# Fitting a helical minibinder to a TfoX C-terminal domain protein

The target is a TfoX C-terminal domain-containing protein, and the sequence used here may be a single domain of it. Its binding site is mostly helical, with nonpolar side chains bordered by charged ones.

Target sequence: MSTLSDLPNIGNVLAKLLVDAGVDTPEALRKMGSKEAFIRLKMRDDTCCLHKLYALQGAVEGIRYTYLSKEMNQELKDFFNAL

Starting binder, 94 residues: RDALLRALMRRYVGDDVDEELYERLAAIFREAGLSDVSDEETEKEVLKQDSTILAKIRYFNSTGMSSSTKRLARAAIVLQAHHRAQRIVRARQQ

Predicted starting complex, target first:
Amino acid sequence: MSTLSDLPNIGNVLAKLLVDAGVDTPEALRKMGSKEAFIRLKMRDDTCCLHKLYALQGAVEGIRYTYLSKEMNQELKDFFNAL
Amino acid sequence: RDALLRALMRRYVGDDVDEELYERLAAIFREAGLSDVSDEETEKEVLKQDSTILAKIRYFNSTGMSSSTKRLARAAIVLQAHHRAQRIVRARQQ
Repeated sequence: MSTLSDLPNIGNVLAKLLVDAGVDTPEALRKMGSKEAFIRLKMRDDTCCLHKLYALQGAVEGIRYTYLSKEMNQELKDFFNAL
Repeated sequence: RDALLRALMRRYVGDDVDEELYERLAAIFREAGLSDVSDEETEKEVLKQDSTILAKIRYFNSTGMSSSTKRLARAAIVLQAHHRAQRIVRARQQ
């Protein structure tokens, strides 16, 4: 019943990008996690920005990305910058 | 079927290749549709990135991230370098 657009941080545009990248349900996103989902997006569009990674993690945690912990933000930033 | 990509994984990642993760990520790459680009030219372009690839892998290996996250990152680095190289070769052919 739930769609990706029901998750925080995920609007219609990002939801479509996720479906096109093979991430088509909230359960699939939660299972694979933000980092694998982000890689799927970035492989299709090399210009994917860090904010999409934050959005995905917030969606996995069920919160707006602005409330992610400082520790999580740094972990995601390090992951993004090393790609 | 993806002989070059597997060779690159062996070169840069070695024995730590997670075949399940590799196949999941490689399938995404195959859907992107760049398979008509020369493997020989692509390999040359990947090798130009060698020092950058190794530096990225060393960085991730030094972090406190989990082993599964490090494997994901290493696989992704190689796949992205391969894809970037294919784009360069494709653009050169035009």

Every verdict on binding comes from evaluating a predicted structure, so structures and outcomes alike are computed rather than measured.

Initially, binder helix 2 lies beside target E36, R40 and M43. Helix 3 and the following loop cover target D78, F79, A82 and L83, while helix 4 runs from target K35 to D46. Each design changes the current lead, the best sequence so far, and is compared with it. Residues belong to the binder unless marked as the target's.

## Helices 2 and 3

The first design combines K56→I, Y59→F and I77→F, and ranks far lower than the start. Originally, K56 hydrogen-bonds to the backbone of target L83, Y59 rests on target A82, and I77 only grazes both. Isoleucine cannot make that side-chain bond, which may matter, but the variant has no reliable pose to inspect.

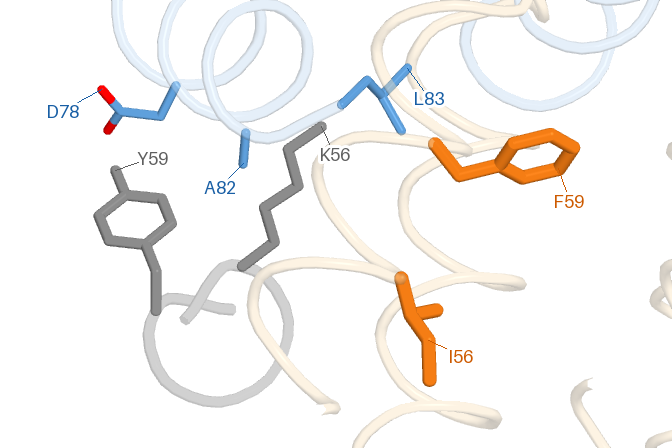
K56→I and Y59→F overlaid on the earlier pose near target D78, A82 and L83, with old side chains gray, new ones orange and target residues blue. Only one of the repeated predictions is pictured each time, with dashes for its possible hydrogen bonds; only those that persist from model to model count as bonds in the text.

With L25→E, K56→R and M65→L, the modelled interface deteriorates. The changes put a charge where L25 skims target I39, alter the group that reaches target L83, and branch the loop residue lying on target D78 and F79. The new placement is uncertain, so the cause remains open.

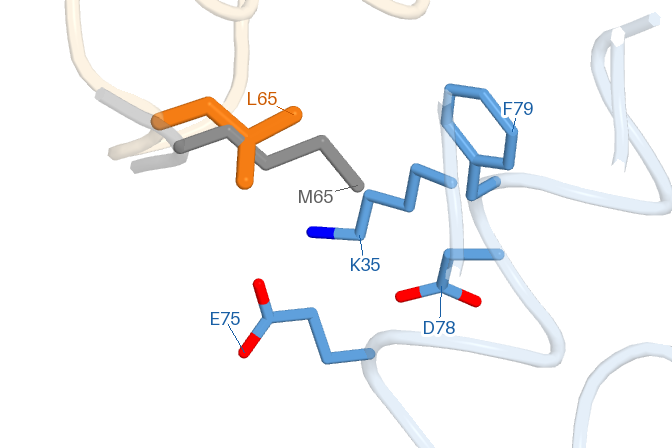
M65→L overlaid on the earlier pose beside target K35, E75, D78 and F79.

F29→L, alone in helix 2, is predicted to strengthen binding greatly and gives a new lead. F29 lay against target M43, whereas L29 makes no consistent contact and A76 now meets that methionine. The bulky ring may have kept the neighboring helix from settling onto the target.

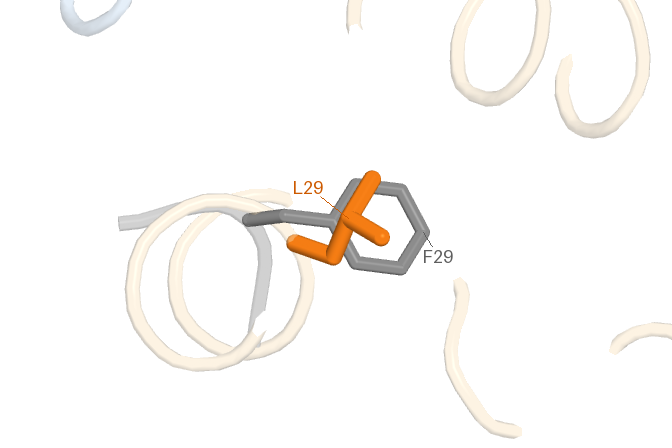
F29→L, with the old binder overlaid on the new pose and no target residue close enough to draw.

## The charged borders and helix 4

R24→E, Y59→S and A76→K together rank higher, and all are carried forward. R24 sat near the like charge of target R40, while E24 forms salt bridges with target R40 and R44. K76 stretches across target I39, K42, M43 and L83 to pair with target D46, and S59 gives up most of the contact with target A82. Better charge matching is a plausible explanation, though no change is isolated.

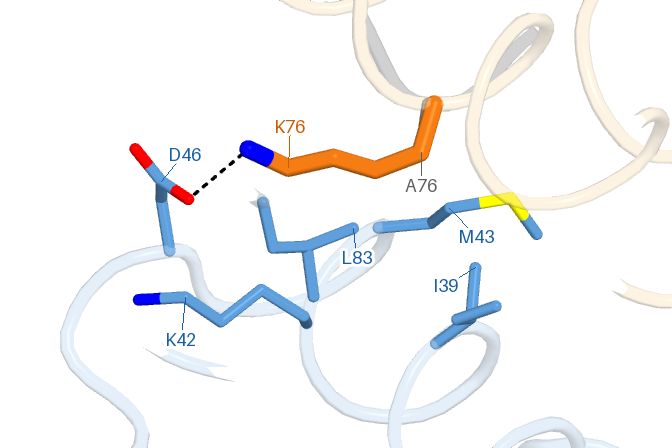
A76→K among target I39, K42, M43, D46 and L83.

The combination S68→N, T69→R and K76→Y is computed to be strongly unfavorable. In the current lead, S68 and T69 hydrogen-bond to target E36. N68 has no lasting contact, and R69 lies on target K35 instead. Y76 keeps the lysine's packing partners but trades its salt bridge to target D46 for a hydrogen bond. Poorer polar pairing along helix 4 may explain the loss.

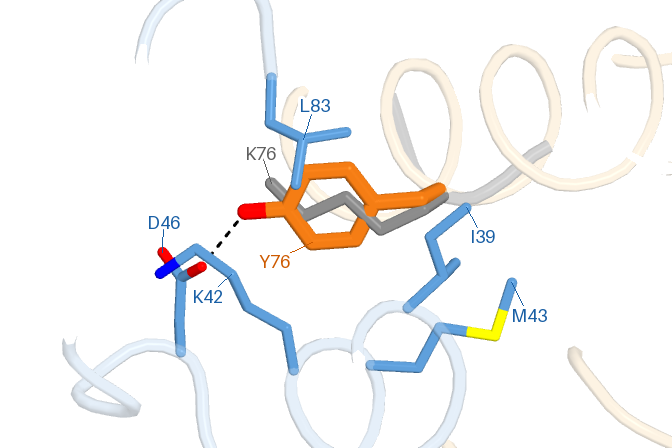
K76→Y among target I39, K42, M43, D46 and L83.

A design with L25→W, S68→N and L72→W ranks far lower. L25 had touched target M43, S68 had bonded to target E36, and L72 had nestled among target E36, I39, R40 and M43. Tryptophans could overcrowd these leucine sites, although no dependable pose confirms it.

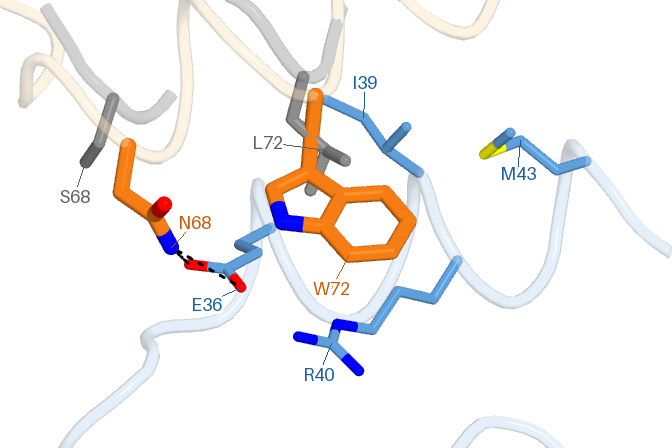
L72→W and S68→N near target E36, I39, R40 and M43.

Under I28→W, F60→L and T69→H, the modelled interface deteriorates sharply. These changes affect separate patches: I28 on target M43 and R44, F60 on target F79, A82 and L83, and T69 bonded to target E36. The variant cannot be placed with confidence, and their effects cannot be separated.

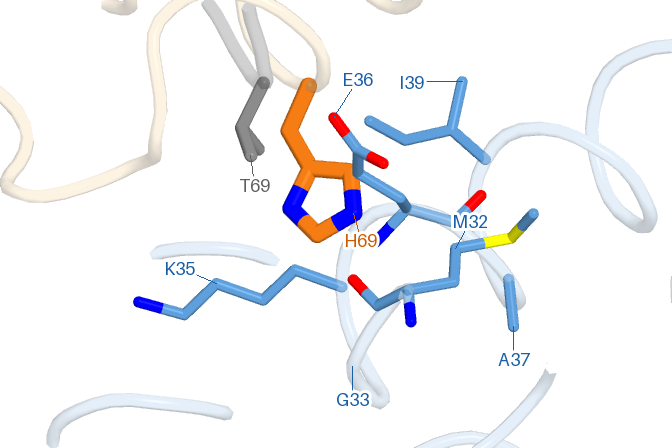
T69→H overlaid on the earlier pose near target K35, E36 and I39.

E24→R and S59→Y, both returns to starting residues, are predicted to weaken binding greatly. Arginine puts a positive charge where glutamate paired with target R40 and R44, and tyrosine adds bulk beside target A82. Repulsion is a reasonable inference, but there is no trustworthy pose to support it.

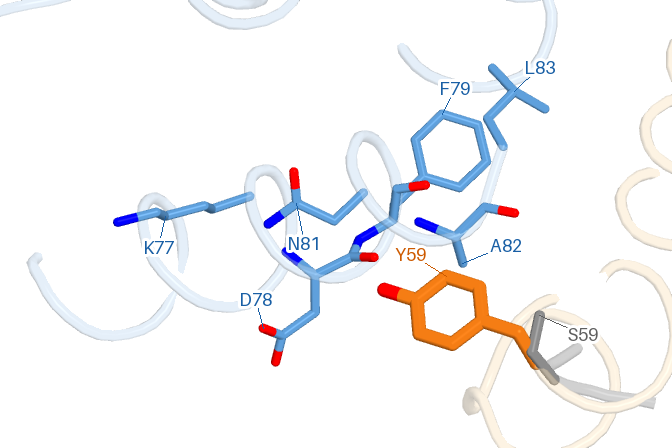
S59→Y overlaid on the earlier pose near target D78, N81 and A82.

S59→Y with K76→A and Q80→L is computed to be favorable, and this becomes the current lead. Y59 covers target D78 and A82, A76 retains target M43, and L80 lies against target K42 as well as D46. R84 takes over the salt bridge to target D46 from K76, although S68 loses its bond to target E36. Tyrosine is evidently acceptable at 59 in this setting, which casts suspicion on E24→R in the previous design.

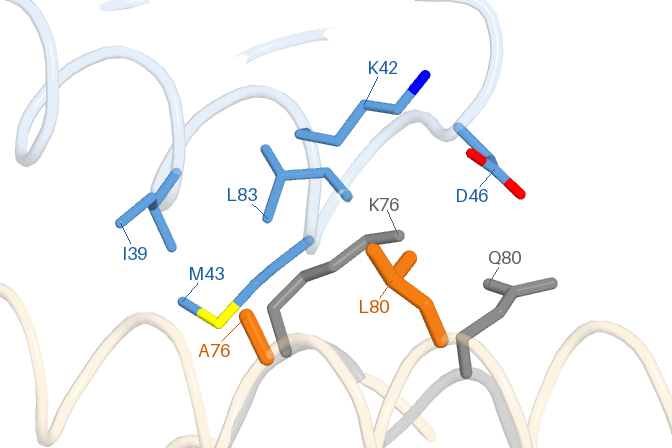
K76→A and Q80→L beside target I39, K42, M43, D46 and L83.

R84→H leaves the ranking essentially unchanged, so arginine stays. R84 pairs with target D46 but also sits near the positive target K42, and histidine engages neither. Losing an attraction and a repulsion together may roughly cancel.

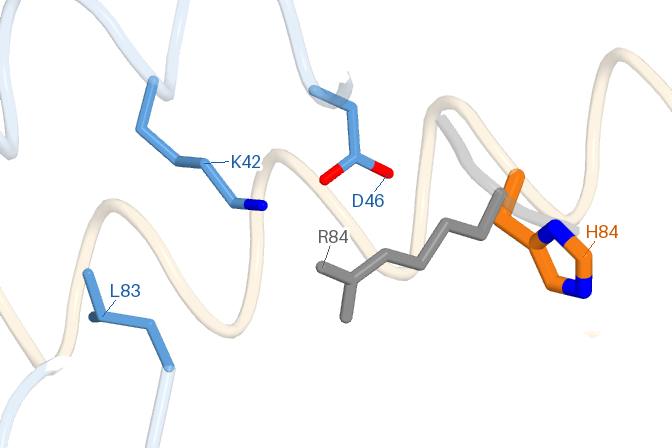
R84→H near target K42, D46 and L83.

L72→M, I77→Y and R84→Y, all in helix 4, rank far lower. None of the new side chains holds a steady contact, so the broad packing of L72 and the salt bridge of R84 disappear. The binder shifts, and E24 parts from target R40 and R44. Since histidine was tolerated at 84, losing that residue's salt bridge is unlikely to be the whole explanation.

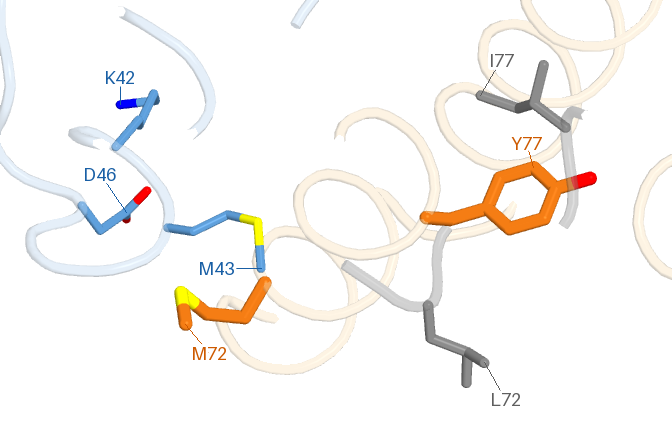
L72→M and I77→Y, with the old binder overlaid on the new pose and target K42, M43 and D46 drawn.

## Around target M43 and R40

With F60→V and H83→Y, the modelled interface improves, and both changes are kept. V60 only brushes target A82, giving up the ring's packing on target F79 and L83, while Y83 reaches target M43 from a previously idle position. The pose moves: E31 replaces E24 as the partner of target R40, and E24 ends up near the like charge of target E36. The gain may reflect this new seating as much as either side chain.

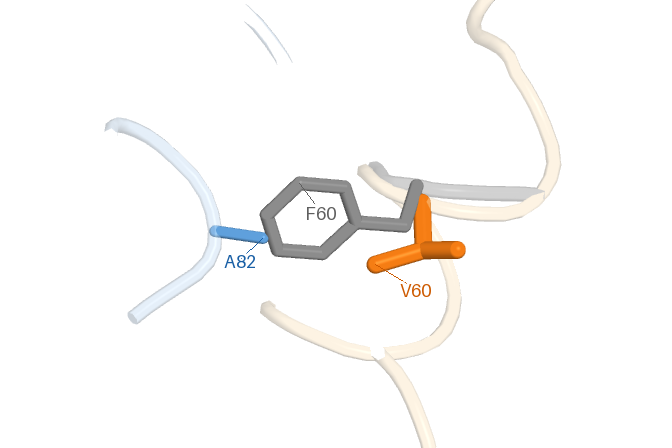
F60→V beside target A82, with the old binder overlaid on the new pose.

I28→Q, K56→F and R84→F are computed to be highly unfavorable. Glutamine makes the contact of I28 with target E36, R40 and M43 more polar. Phenylalanines cannot reproduce the hydrogen bonds from K56 and R84 to the backbone of target L83, or the pairing of R84 with target D46. Any of these could contribute, and the resulting pose is unresolved.

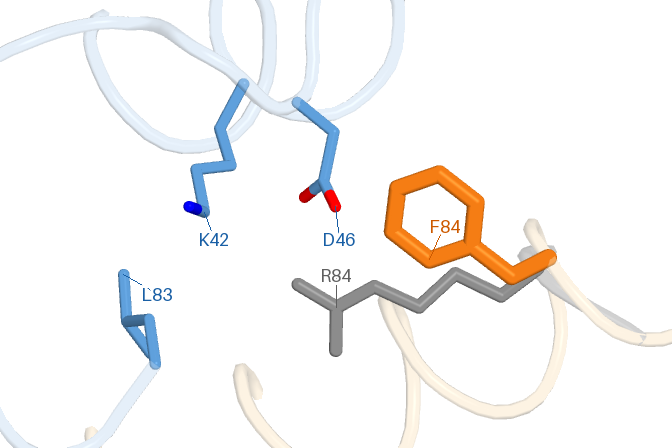
R84→F overlaid on the earlier pose near target K42, D46 and L83.

E31→W in helix 2 ranks about level with the current lead and is not adopted. The salt bridge to target R40 gives way to packing against target A21, R40 and R44 and a hydrogen bond to the backbone of target D20. The two ways of engaging this edge appear comparable.

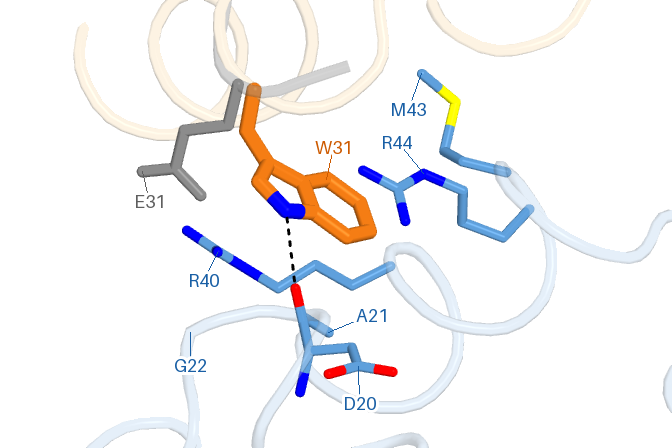
E31→W beside target D20, A21, R40 and R44.

Predicted binding hardly moves with L29→I, and leucine is retained. Both isomers only graze target M43, consistent with a position that suits a moderate aliphatic side chain better than the original ring.

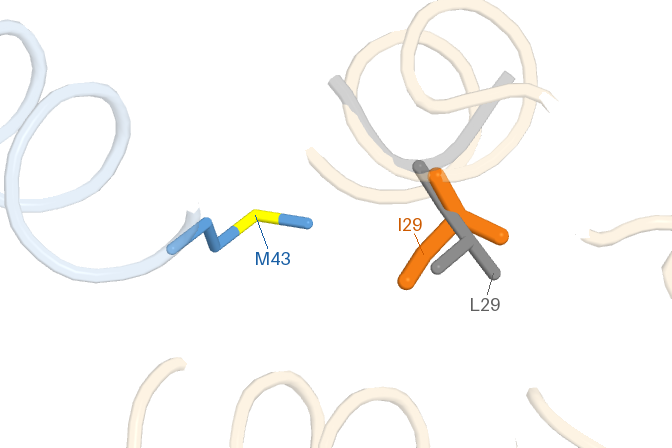
L29→I beside target M43.

A32→L, L80→Y and R84→E are predicted to weaken binding substantially. L32 adds little contact, and Y80 bonds to the backbone of target K42 and M43 but leaves target L83. E84 faces target D46 with a like charge in place of a salt bridge. The binder shifts, returning target R40 from E31 to E24. Repulsion or added bulk may outweigh the new hydrogen bonds.

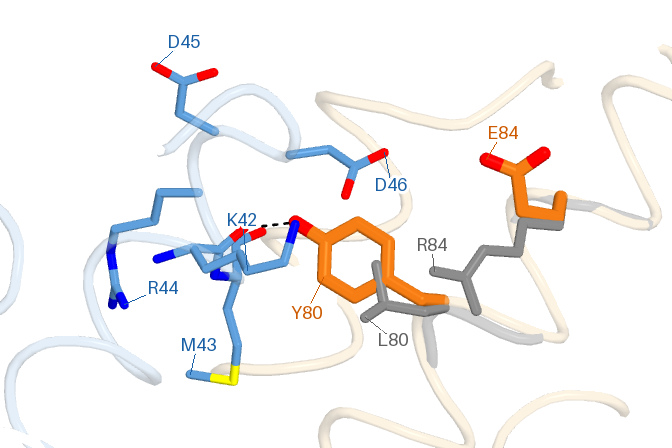
L80→Y and R84→E near target K42, M43 and D46, with the old binder overlaid on the new pose.

## Along the target's C-terminal helix

The design carrying I28→M, Y59→R and M65→I ranks far lower. M28 keeps only target M43, and R59 only target A82. In the loop, I65 still meets target F79 but exchanges target E75 and D78 for K35. As the pose shifts, T63 also leaves target D78, so a poorer loop fit may be part of the cost.

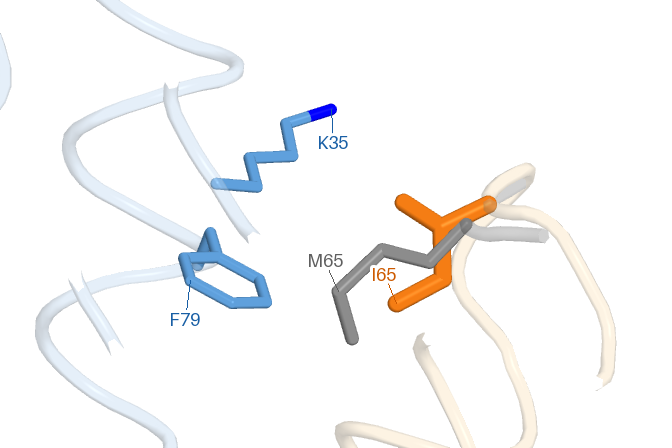
M65→I near target K35 and F79, with the old binder overlaid on the new pose.

After the single change A73→I in helix 4, the modelled interface deteriorates markedly. Either residue touches target F79, but with isoleucine, M65 loses that ring and S66 loses its hydrogen bonding to target E75. The larger, branched side chain probably wedges the loop away from the target.

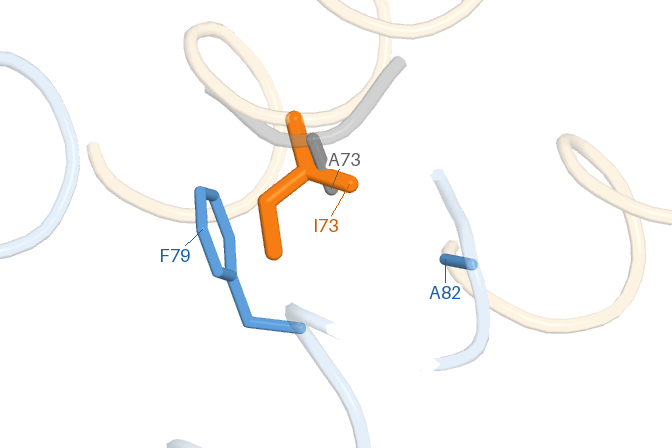
A73→I beside target F79 and A82.

Y59→F is computed to be about neutral, leaving tyrosine in place. Phenylalanine preserves the packing on target N81 and A82 and adds D78, while S66 loses a hydrogen bond to target E75 and T69 slips off target F79. The tyrosine hydroxyl seems dispensable.

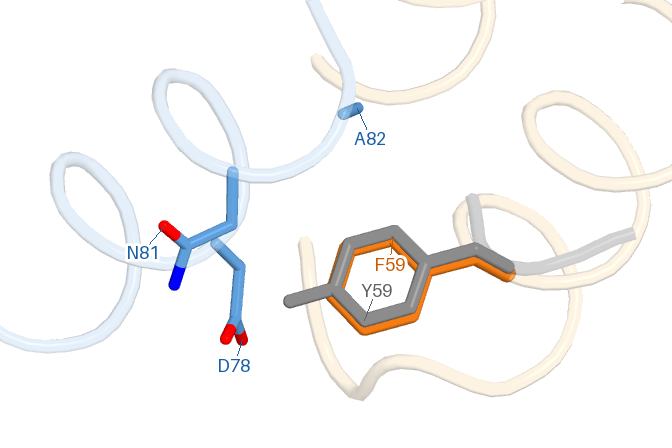
Y59→F beside target D78, N81 and A82.

## The interface as a whole

The best design is the lead established by F60→V and H83→Y. It also carries R24→E, F29→L and Q80→L, ranks far higher than the start, and has a confidently predicted interface.

Final sequence: RDALLRALMRRYVGDDVDEELYEELAAILREAGLSDVSDEETEKEVLKQDSTILAKIRYVNSTGMSSSTKRLARAAIVLLAHYRAQRIVRARQQ

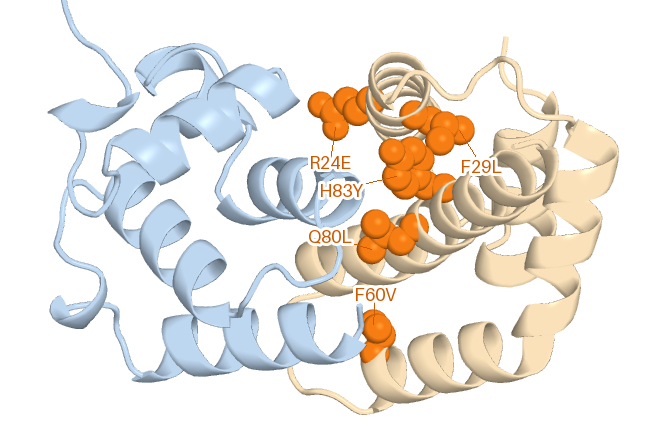
The final complex, with the target pale blue, the binder pale orange and side chains that differ from the start as orange spheres.

The predictions favor a largely nonpolar face on helix 4. L72, A73, A76, I77, L79, L80 and Y83 together cover target I39, M43, F79, A82 and L83, with I28 joining from helix 2. Single changes give the clearest lessons on size: leucine or isoleucine is preferred to phenylalanine at 29, and alanine to isoleucine at 73.

Around that face, the favored design has an aromatic ring at 59 against target N81 and A82, a flexible M65 over target F79, and the small hydroxyl residues S66 and T69 bonded to target E75. K56 and R84 donate hydrogen bonds to the backbone of target L83. The salt bridges from E31 to target R40 and from R84 to target D46 appear replaceable, since tryptophan at 31 and histidine at 84 each do about as well.

Combined changes give less certain warnings. They argue against a positive charge at 24 near the target's arginines, a negative charge at 84 beside target D46, and replacing K56, M65, L72 or I28.